The target was a KfrA N-terminal DNA-binding domain-containing protein from Burkholderiaceae.

Target sequence: MSAANTDTLARMRSALDQHTGGSLPAAELVKSWREAASALTLPPVFGQAMEELLRRLEMSAVFAQDSCSFSSTAVTDQLKRWLDKAATV

Starting nanobody, numbered sequentially along the chain: QVQLVESGGGLVQPGGSLRLSCVASGFTFSTTRDAMMGWFRQAPGKEREGLSLIAVGGAGITSYSDSVKGRFTISRDNAKNTVYLQMNSLKPEDTAVYYCVALLTEGSEIYKYWGQGTQVTVSS

Predicted structure:
Amino acid sequence: MSAANTDTLARMRSALDQHTGGSLPAAELVKSWREAASALTLPPVFGQAMEELLRRLEMSAVFAQDSCSFSSTAVTDQLKRWLDKAATV
Amino acid sequence: QVQLVESGGGLVQPGGSLRLSCVASGFTFSTTRDAMMGWFRQAPGKEREGLSLIAVGGAGITSYSDSVKGRFTISRDNAKNTVYLQMNSLKPEDTAVYYCVALLTEGSEIYKYWGQGTQVTVSS
Repeated sequence: MSAANTDTLARMRSALDQHTGGSLPAAELVKSWREAASALTLPPVFGQAMEELLRRLEMSAVFAQDSCSFSSTAVTDQLKRWLDKAATV
Repeated sequence: QVQLVESGGGLVQPGGSLRLSCVASGFTFSTTRDAMMGWFRQAPGKEREGLSLIAVGGAGITSYSDSVKGRFTISRDNAKNTVYLQMNSLKPEDTAVYYCVALLTEGSEIYKYWGQGTQVTVSS
């Protein structure tokens, strides 16, 4: 894994953990990840996959606004997997 | 002009099954990359509850609420512009009006569209 990516991926993981813990809204997570991604050196397919997942997170958050009990764990699990894969590049 | 038409509701005994359908018009699943479809329900005197969500454009990632995970399955048939909710092992607590919901982007904004709802009654 590139040393240049390590710090950035750690910040992205911290933001994701804050979101799943309830202290960071989805909009702020998406903003944080999009900004951090500009500092990453990864094959382009990673950026494409990340954007698809972030868009789905945005939509899941809109869906959840009308629900008393819905969470977007499927999307946040996919974001965790994206980080795991990015760390091995 | 986005329209969602639910069907398949009705009366069923506990332990039974129903399959709800939602036919979408005004957009096409296969040509709309960001579209998601989902199901809500609302029982009398209770708050609305999101049940399941599926991406109908791109990869078909699904999400479920804990209350229905393992019993309900969301699926799509893009050729028919339709999503389904297969409901198994139904309980009296599942009695509610079930709504189809579509989420679409236009520019930077996400718009939510609701069907009229279909009644599901699980009699004990």

Every structure and binding outcome here is a computed prediction, not a measurement.

## Mutant 1

Met37Val + Ala59Asp + Ile61Leu + Thr105Tyr gave a better predicted binder and became the running best. In CDR2, Asp59 formed a salt bridge with target Arg56, where alanine had offered a backbone hydrogen bond. Position 61 left that arginine for target Ala74, Val75 and Gln78. In CDR3, threonine had only grazed target Arg55 and Met59, but the larger Tyr105 lay against both and hydrogen-bonded to Glu58.

Position 37 made no lasting contact either way, and binder Asp34, Met36 and Gly57 lost contacts. The gains probably outweighed those losses, though no single replacement can take the credit.

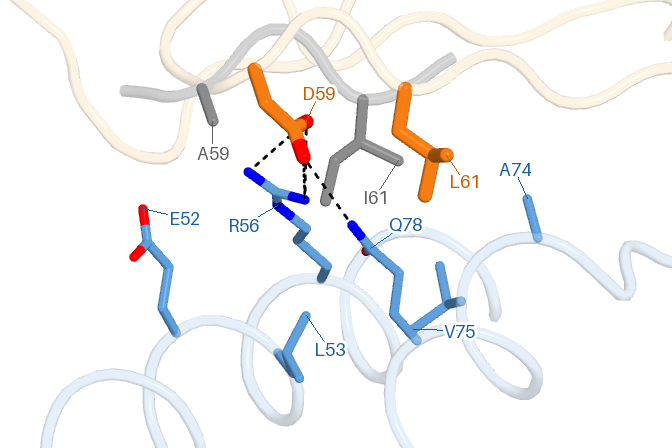
Ile61Leu and Ala59Asp near target Arg56, Ala74, Val75 and Gln78, with old side chains gray, new ones orange and target residues blue. Only one of the repeated predictions is pictured each time, with dashes for its possible hydrogen bonds; some don't hold up in repeat predictions, and the text doesn't count them.

## Mutant 2

Leu103Phe ranked about level with the running best. Both side chains touched target Met59, Val62 and Phe63 from CDR3, so the ring apparently added little to a hydrophobic patch that leucine already covered.

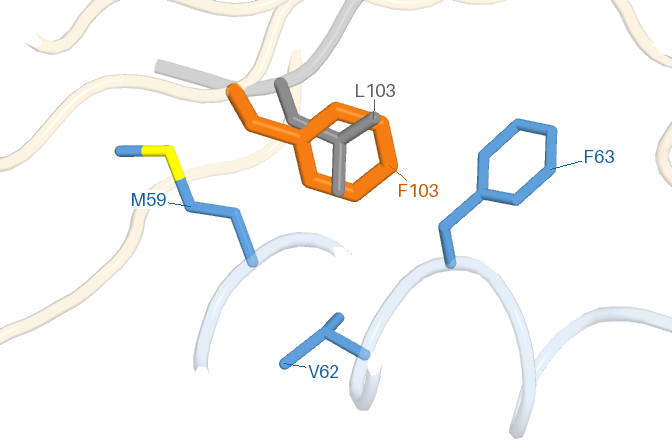
Leu103Phe beside target Met59, Val62 and Phe63.

## Mutant 3

Ile110Glu was predicted to be harmful. This CDR3 isoleucine had rested against target Glu58, Met59 and Val62. Glutamate still reached Met59 and Val62 but put a negative charge near Glu58, which likely repelled it.

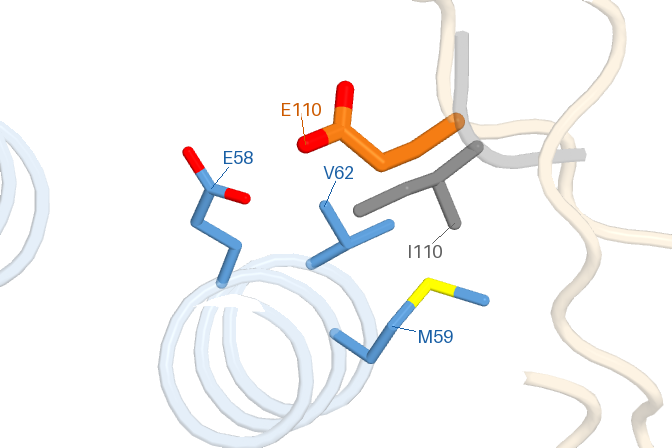
Ile110Glu beside target Glu58, Met59 and Val62.

## Mutant 4

Leu53Asn made a poorer predicted binder. The CDR2 leucine had touched target Ser60 and Phe63, while asparagine kept only Phe63, and its polar amide probably suited that ring less well. The backbone hydrogen bond between binder Arg48 and target Cys68 also disappeared.

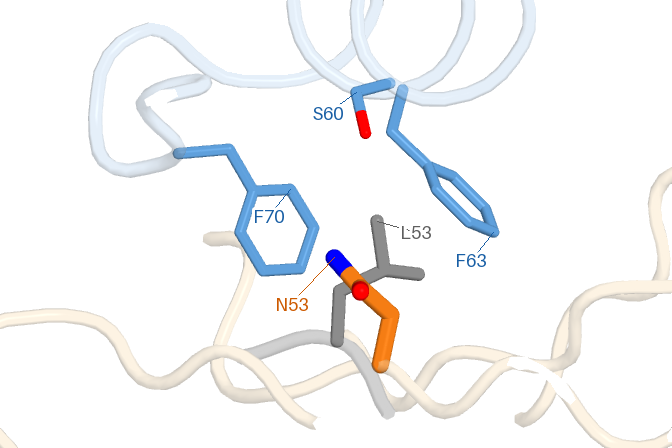
Leu53Asn with target Ser60, Phe63 and Phe70.

## Mutant 5

Gly38Ser + Leu53Arg + Leu103Trp + Lys112Met ranked far worse. The nanobody could not be placed reliably, leaving its new contacts unknown. Binder positions 38, 53 and 103 had all bordered target Phe63, so larger residues may have crowded it. Methionine also lacked the charge for Lys112's salt bridge to target Asp66.

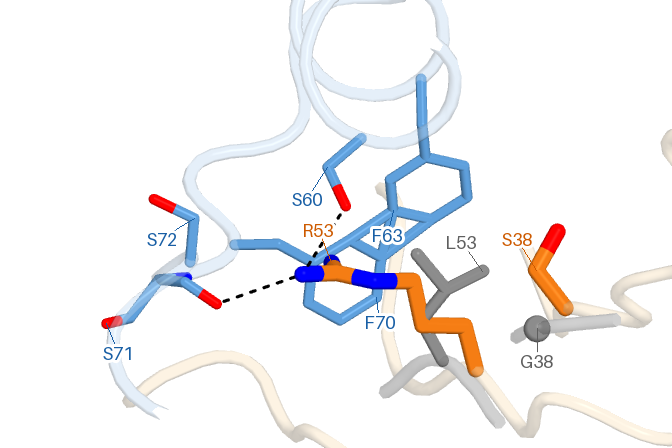
Leu53Arg and Gly38Ser with target Ser60, Phe63 and Phe70.

## Mutant 6

Leu61Val was predicted to be harmless, but brought no gain and was not kept. The shorter valine held on to target Gln78 and lost Ala74 and Val75, while binder Met36 regained target Arg56. Leucine's extra reach therefore seemed dispensable.

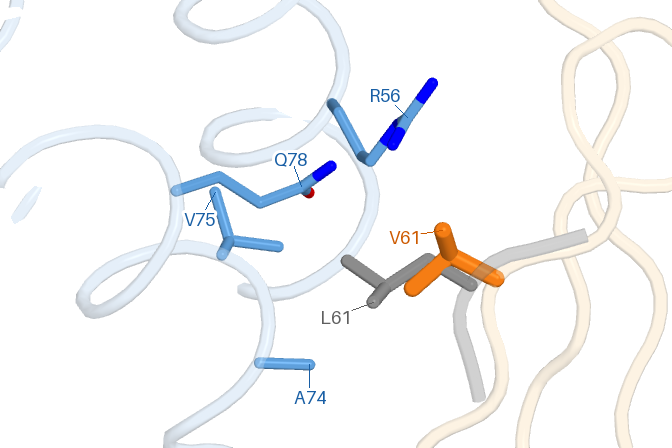
Leu61Val with target Arg56, Ala74, Val75 and Gln78.

## Mutant 7

Gly38Trp + Asp59Ser + Leu61Ala + Leu104Val was a far poorer predicted binder. No trustworthy arrangement of the complex emerged. Tryptophan may not have fitted where glycine had skimmed target Phe63, and serine could not preserve Asp59's salt bridge to target Arg56, but neither explanation was tested alone.

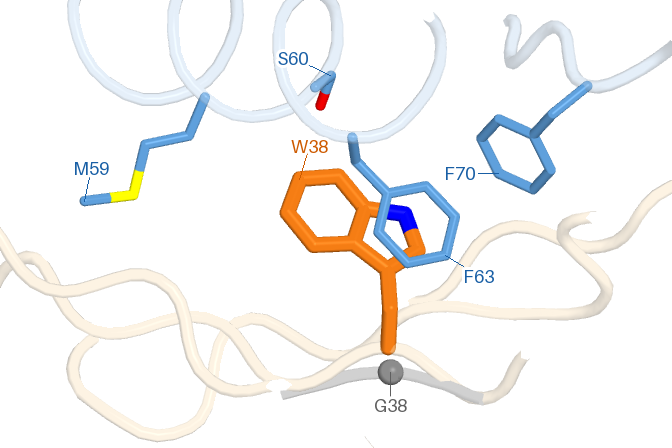
Gly38Trp, laid onto the earlier design's pose, with target Met59, Ser60, Phe63 and Phe70.

## Mutant 8

Gly58Asp left the ranking essentially unchanged. Aspartate gave this previously unengaged CDR2 position a salt bridge to target Arg56. Binder Asp59 already paired with that arginine, which may be why another acid added so little.

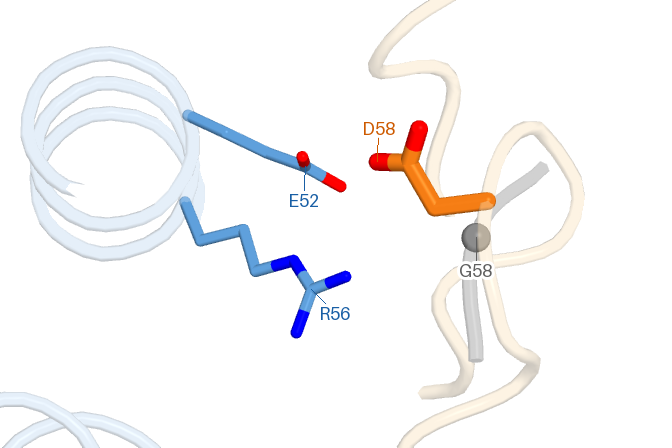
Gly58Asp near target Glu52 and Arg56.

## Mutant 9

Ile110Val was a comparable predicted binder, and isoleucine stayed. Valine lost target Glu58 but still met Met59 and Val62, suggesting that a hydrophobic partner for those residues mattered most.

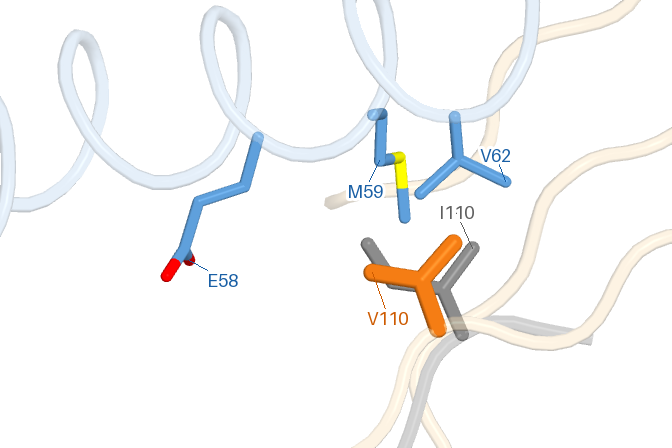
Ile110Val beside target Glu58, Met59 and Val62.

## Mutant 10

Gly107Ser was predicted to be helpful and joined the running best. Neither residue contacted the target consistently, but nearby binder Tyr105 now leaned on target Glu58 as well as hydrogen-bonding to it. Serine, being less flexible than glycine, may have steadied CDR3.

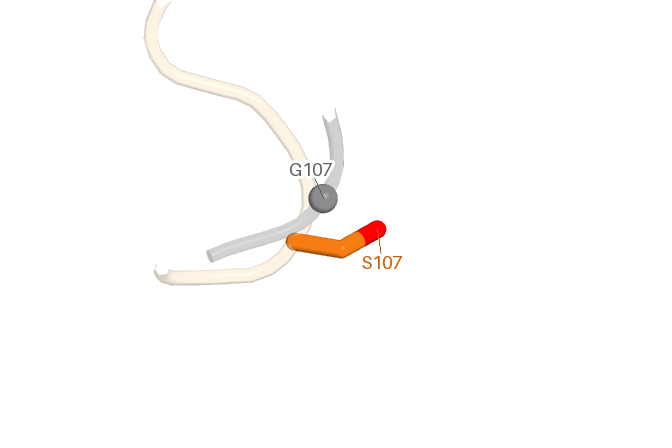
Gly107Ser, with no target residue close enough to draw.

## Mutant 11

With Asp34Glu + Gly38Ile + Leu61Val + Leu103Tyr, the nanobody ranked far worse. In CDR1, Glu34 lost aspartate's salt bridge to target Arg55, and Ile38 pressed against target Phe63. Val61 left the target's Ala74, Val75 and Gln78, while Tyr103 traded target Met59 for a hydrogen bond to Asp66. Valine at 61 had been tolerated earlier, so suspicion fell mainly on the other replacements.

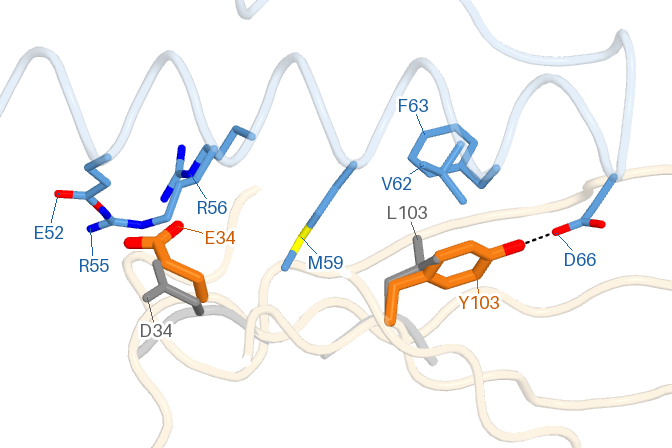
Leu103Tyr and Asp34Glu with target Arg55, Met59, Val62, Phe63 and Asp66.

## Mutant 12

Ile110Asn was predicted to be very harmful. Asparagine kept target Val62 but lost Glu58 and Met59, and binder Tyr105 lost its hold on Glu58 too. The polar replacement seemed to unsettle its neighbor in the loop, which could explain the size of the drop.

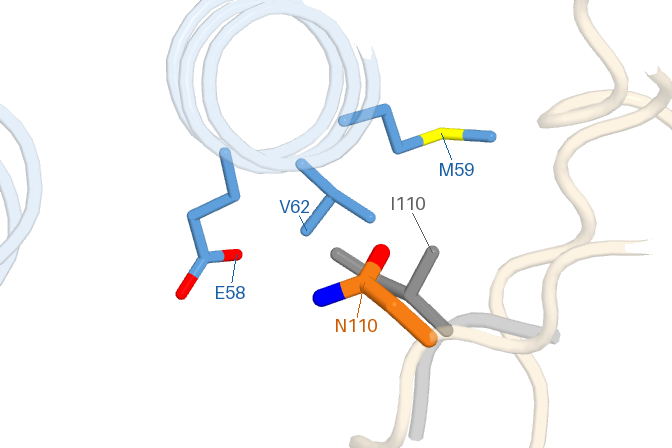
Ile110Asn with target Glu58, Met59 and Val62.

## Mutant 13

Ile110Ser ranked worse than the running best. Like valine, serine lost target Glu58 and retained Met59 and Val62. Their different outcomes suggested that touching this patch was not enough, and that the side chain also needed nonpolar bulk.

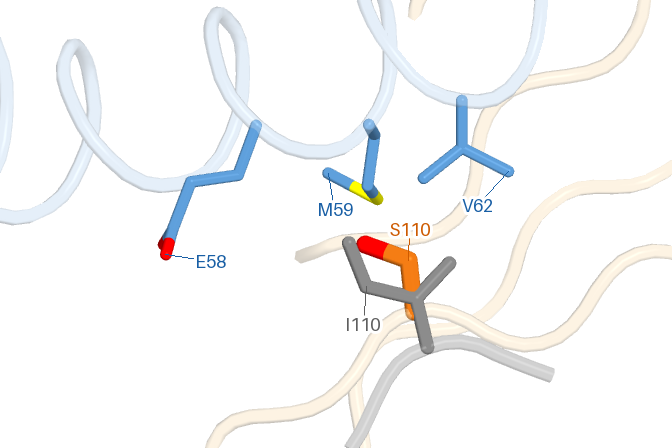
Ile110Ser beside target Glu58, Met59 and Val62.

## Mutant 14

Val56Ile produced a better predicted binder and was carried forward. This CDR2 position had no stable target contact before or after. On either side, however, binder Ala55 settled against target Arg56 and binder Gly57 recovered its backbone hydrogen bond to it. The benefit may have come through loop shape, despite binder Lys112 losing its hydrogen bond to the backbone of target Val62.

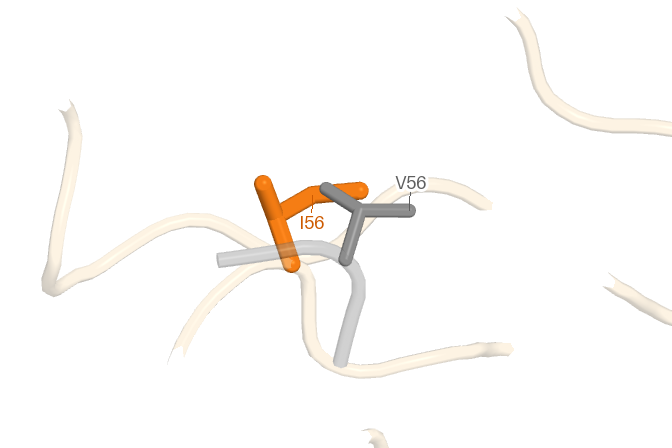
Val56Ile, with no target residue near enough to show.

## Mutant 15

Asp34Ile + Ala35Trp + Leu61Ile + Leu103Tyr ranked far worse, and the nanobody shifted on the target. Ile34 lost the salt bridge to target Arg55. Trp35 spread over target Glu58, Met59 and Val62, where alanine had just brushed Met59. Ile61 moved to target Glu52, Arg55, Arg56 and Met59, and Tyr103 again exchanged Met59 for Asp66. The bulky tryptophan may have forced the shift, though it was never tried alone.

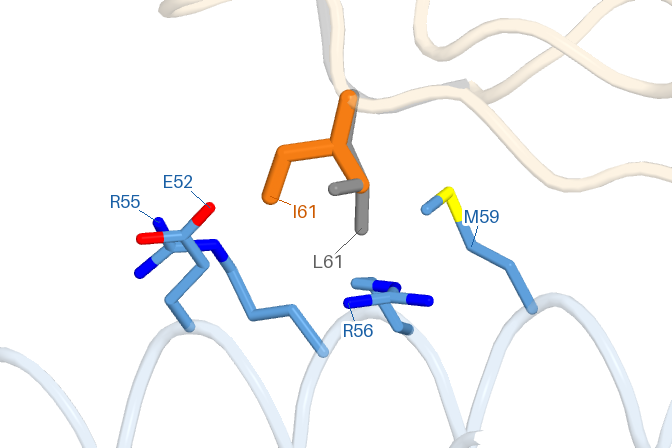
Leu61Ile, with the old binder laid onto the new pose, near target Glu52, Arg55, Arg56 and Met59.

## Mutant 16

Tyr105Asp was a poorer predicted binder. Tyrosine had covered target Arg55, Glu58 and Met59 and hydrogen-bonded to Glu58, whereas aspartate scarcely reached Arg55 and Met59. The ring's breadth and its hydroxyl probably did work that a short acid could not.

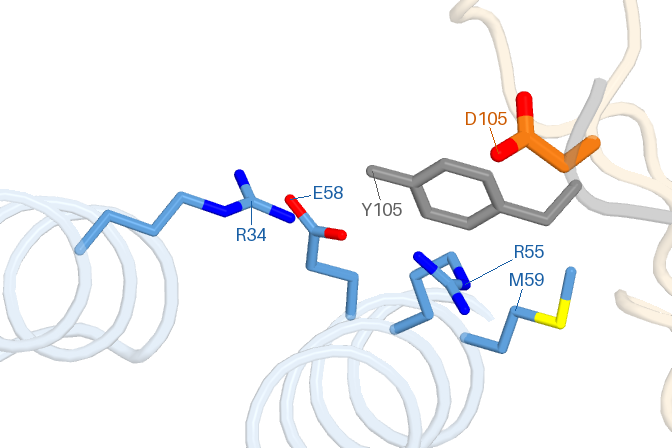
Tyr105Asp with target Arg34, Arg55, Glu58 and Met59.

## Mutant 17

Together, Ala35Phe + Gly57His + Leu61Gln + Leu103Val were predicted to be harmful. His57 lacked glycine's backbone hydrogen bond to target Arg56, and binder Ala55 lost that arginine too. Gln61 added hydrogen bonds to target Gln78 and the Ala74 backbone, while positions 35 and 103 kept their partners. A looser fit around Arg56 was one plausible cause.

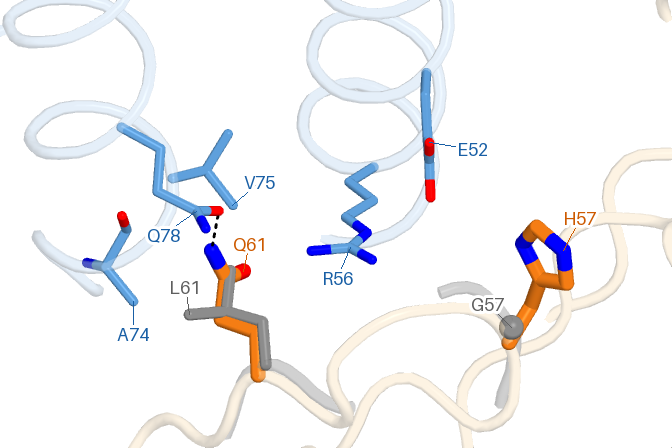
Leu61Gln and Gly57His with target Glu52, Arg56, Ala74, Val75 and Gln78.

## Mutant 18

Ala55Asp ranked about the same and was not adopted. Alanine had simply touched target Arg56. Aspartate added a salt bridge to it, as did binder Asp34, but binder Asp59 and Gly57 lost their bonds to it. The arginine appeared to swap partners with no net benefit.

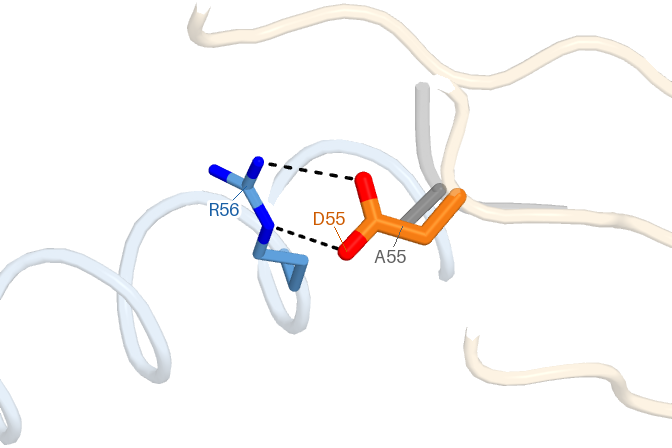
Ala55Asp beside target Arg56.

## Mutant 19

Gly38Ala + Leu61Ile + Ile110Val + Lys112Gly gave a far poorer predicted binder. Removing the lysine erased its salt bridge to target Asp66, which also lost binder Trp114. Ala38 met target Phe63, Ile61 lost target Val75, and Val110 kept isoleucine's partners. The losses at Asp66 were a likely cause, though added bulk at 38 could have contributed.

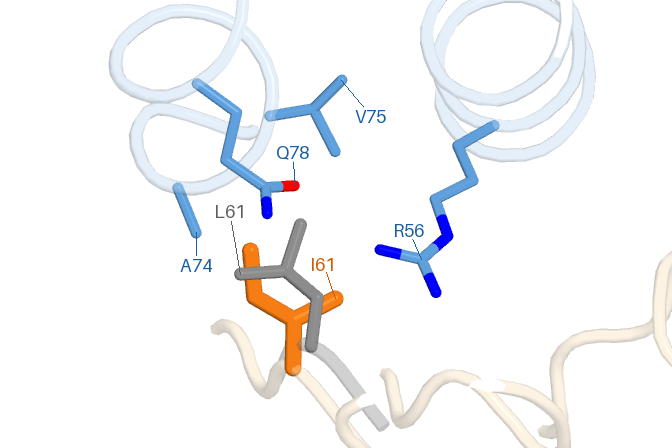
Leu61Ile with target Arg56, Ala74, Val75 and Gln78.

## The resulting nanobody

The overall best was mutant 14, carrying Met37Val + Val56Ile + Ala59Asp + Ile61Leu + Thr105Tyr + Gly107Ser. It ranked far better than the start, and its interface was predicted with confidence.

Final sequence: QVQLVESGGGLVQPGGSLRLSCVASGFTFSTTRDAMVGWFRQAPGKEREGLSLIAIGGDGLTSYSDSVKGRFTISRDNAKNTVYLQMNSLKPEDTAVYYCVALLYESSEIYKYWGQGTQVTVSS

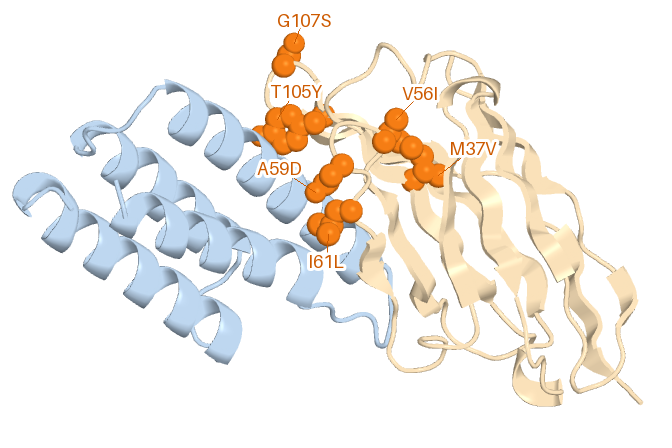
The whole final complex, with the target pale blue, the binder pale orange and side chains that differ from the start as orange spheres.

## What this target wants

The predictions favored hydrophobic cover for the target's helical patch of Met59, Val62 and Phe63, supplied by binder Leu53, Leu103 and Ile110. Phenylalanine at 103 and valine at 110 were tolerated. Beside them, Tyr105 offered a broad ring and a hydrogen bond to target Glu58, while the nanobody's framework met the target loop around Ser67, Cys68 and Phe70.

Around that core, the favored designs matched charges: binder Asp34 with target Arg55, binder Asp59 with target Arg56, and binder Lys112 with target Asp66, though none was tested alone. Extra acids near Arg56 brought no clear gain. Binder Ile56 and Ser107 improved predicted binding without steady contacts, perhaps by shaping their loops.

The predictions argued against polar or acidic residues at binder position 110, asparagine at 53 and aspartate at 105. Every mutant that replaced binder Gly38, Asp34 or Lys112 ranked far worse, always alongside other replacements, so the cautious choice was to keep those charges and leave room beside target Phe63.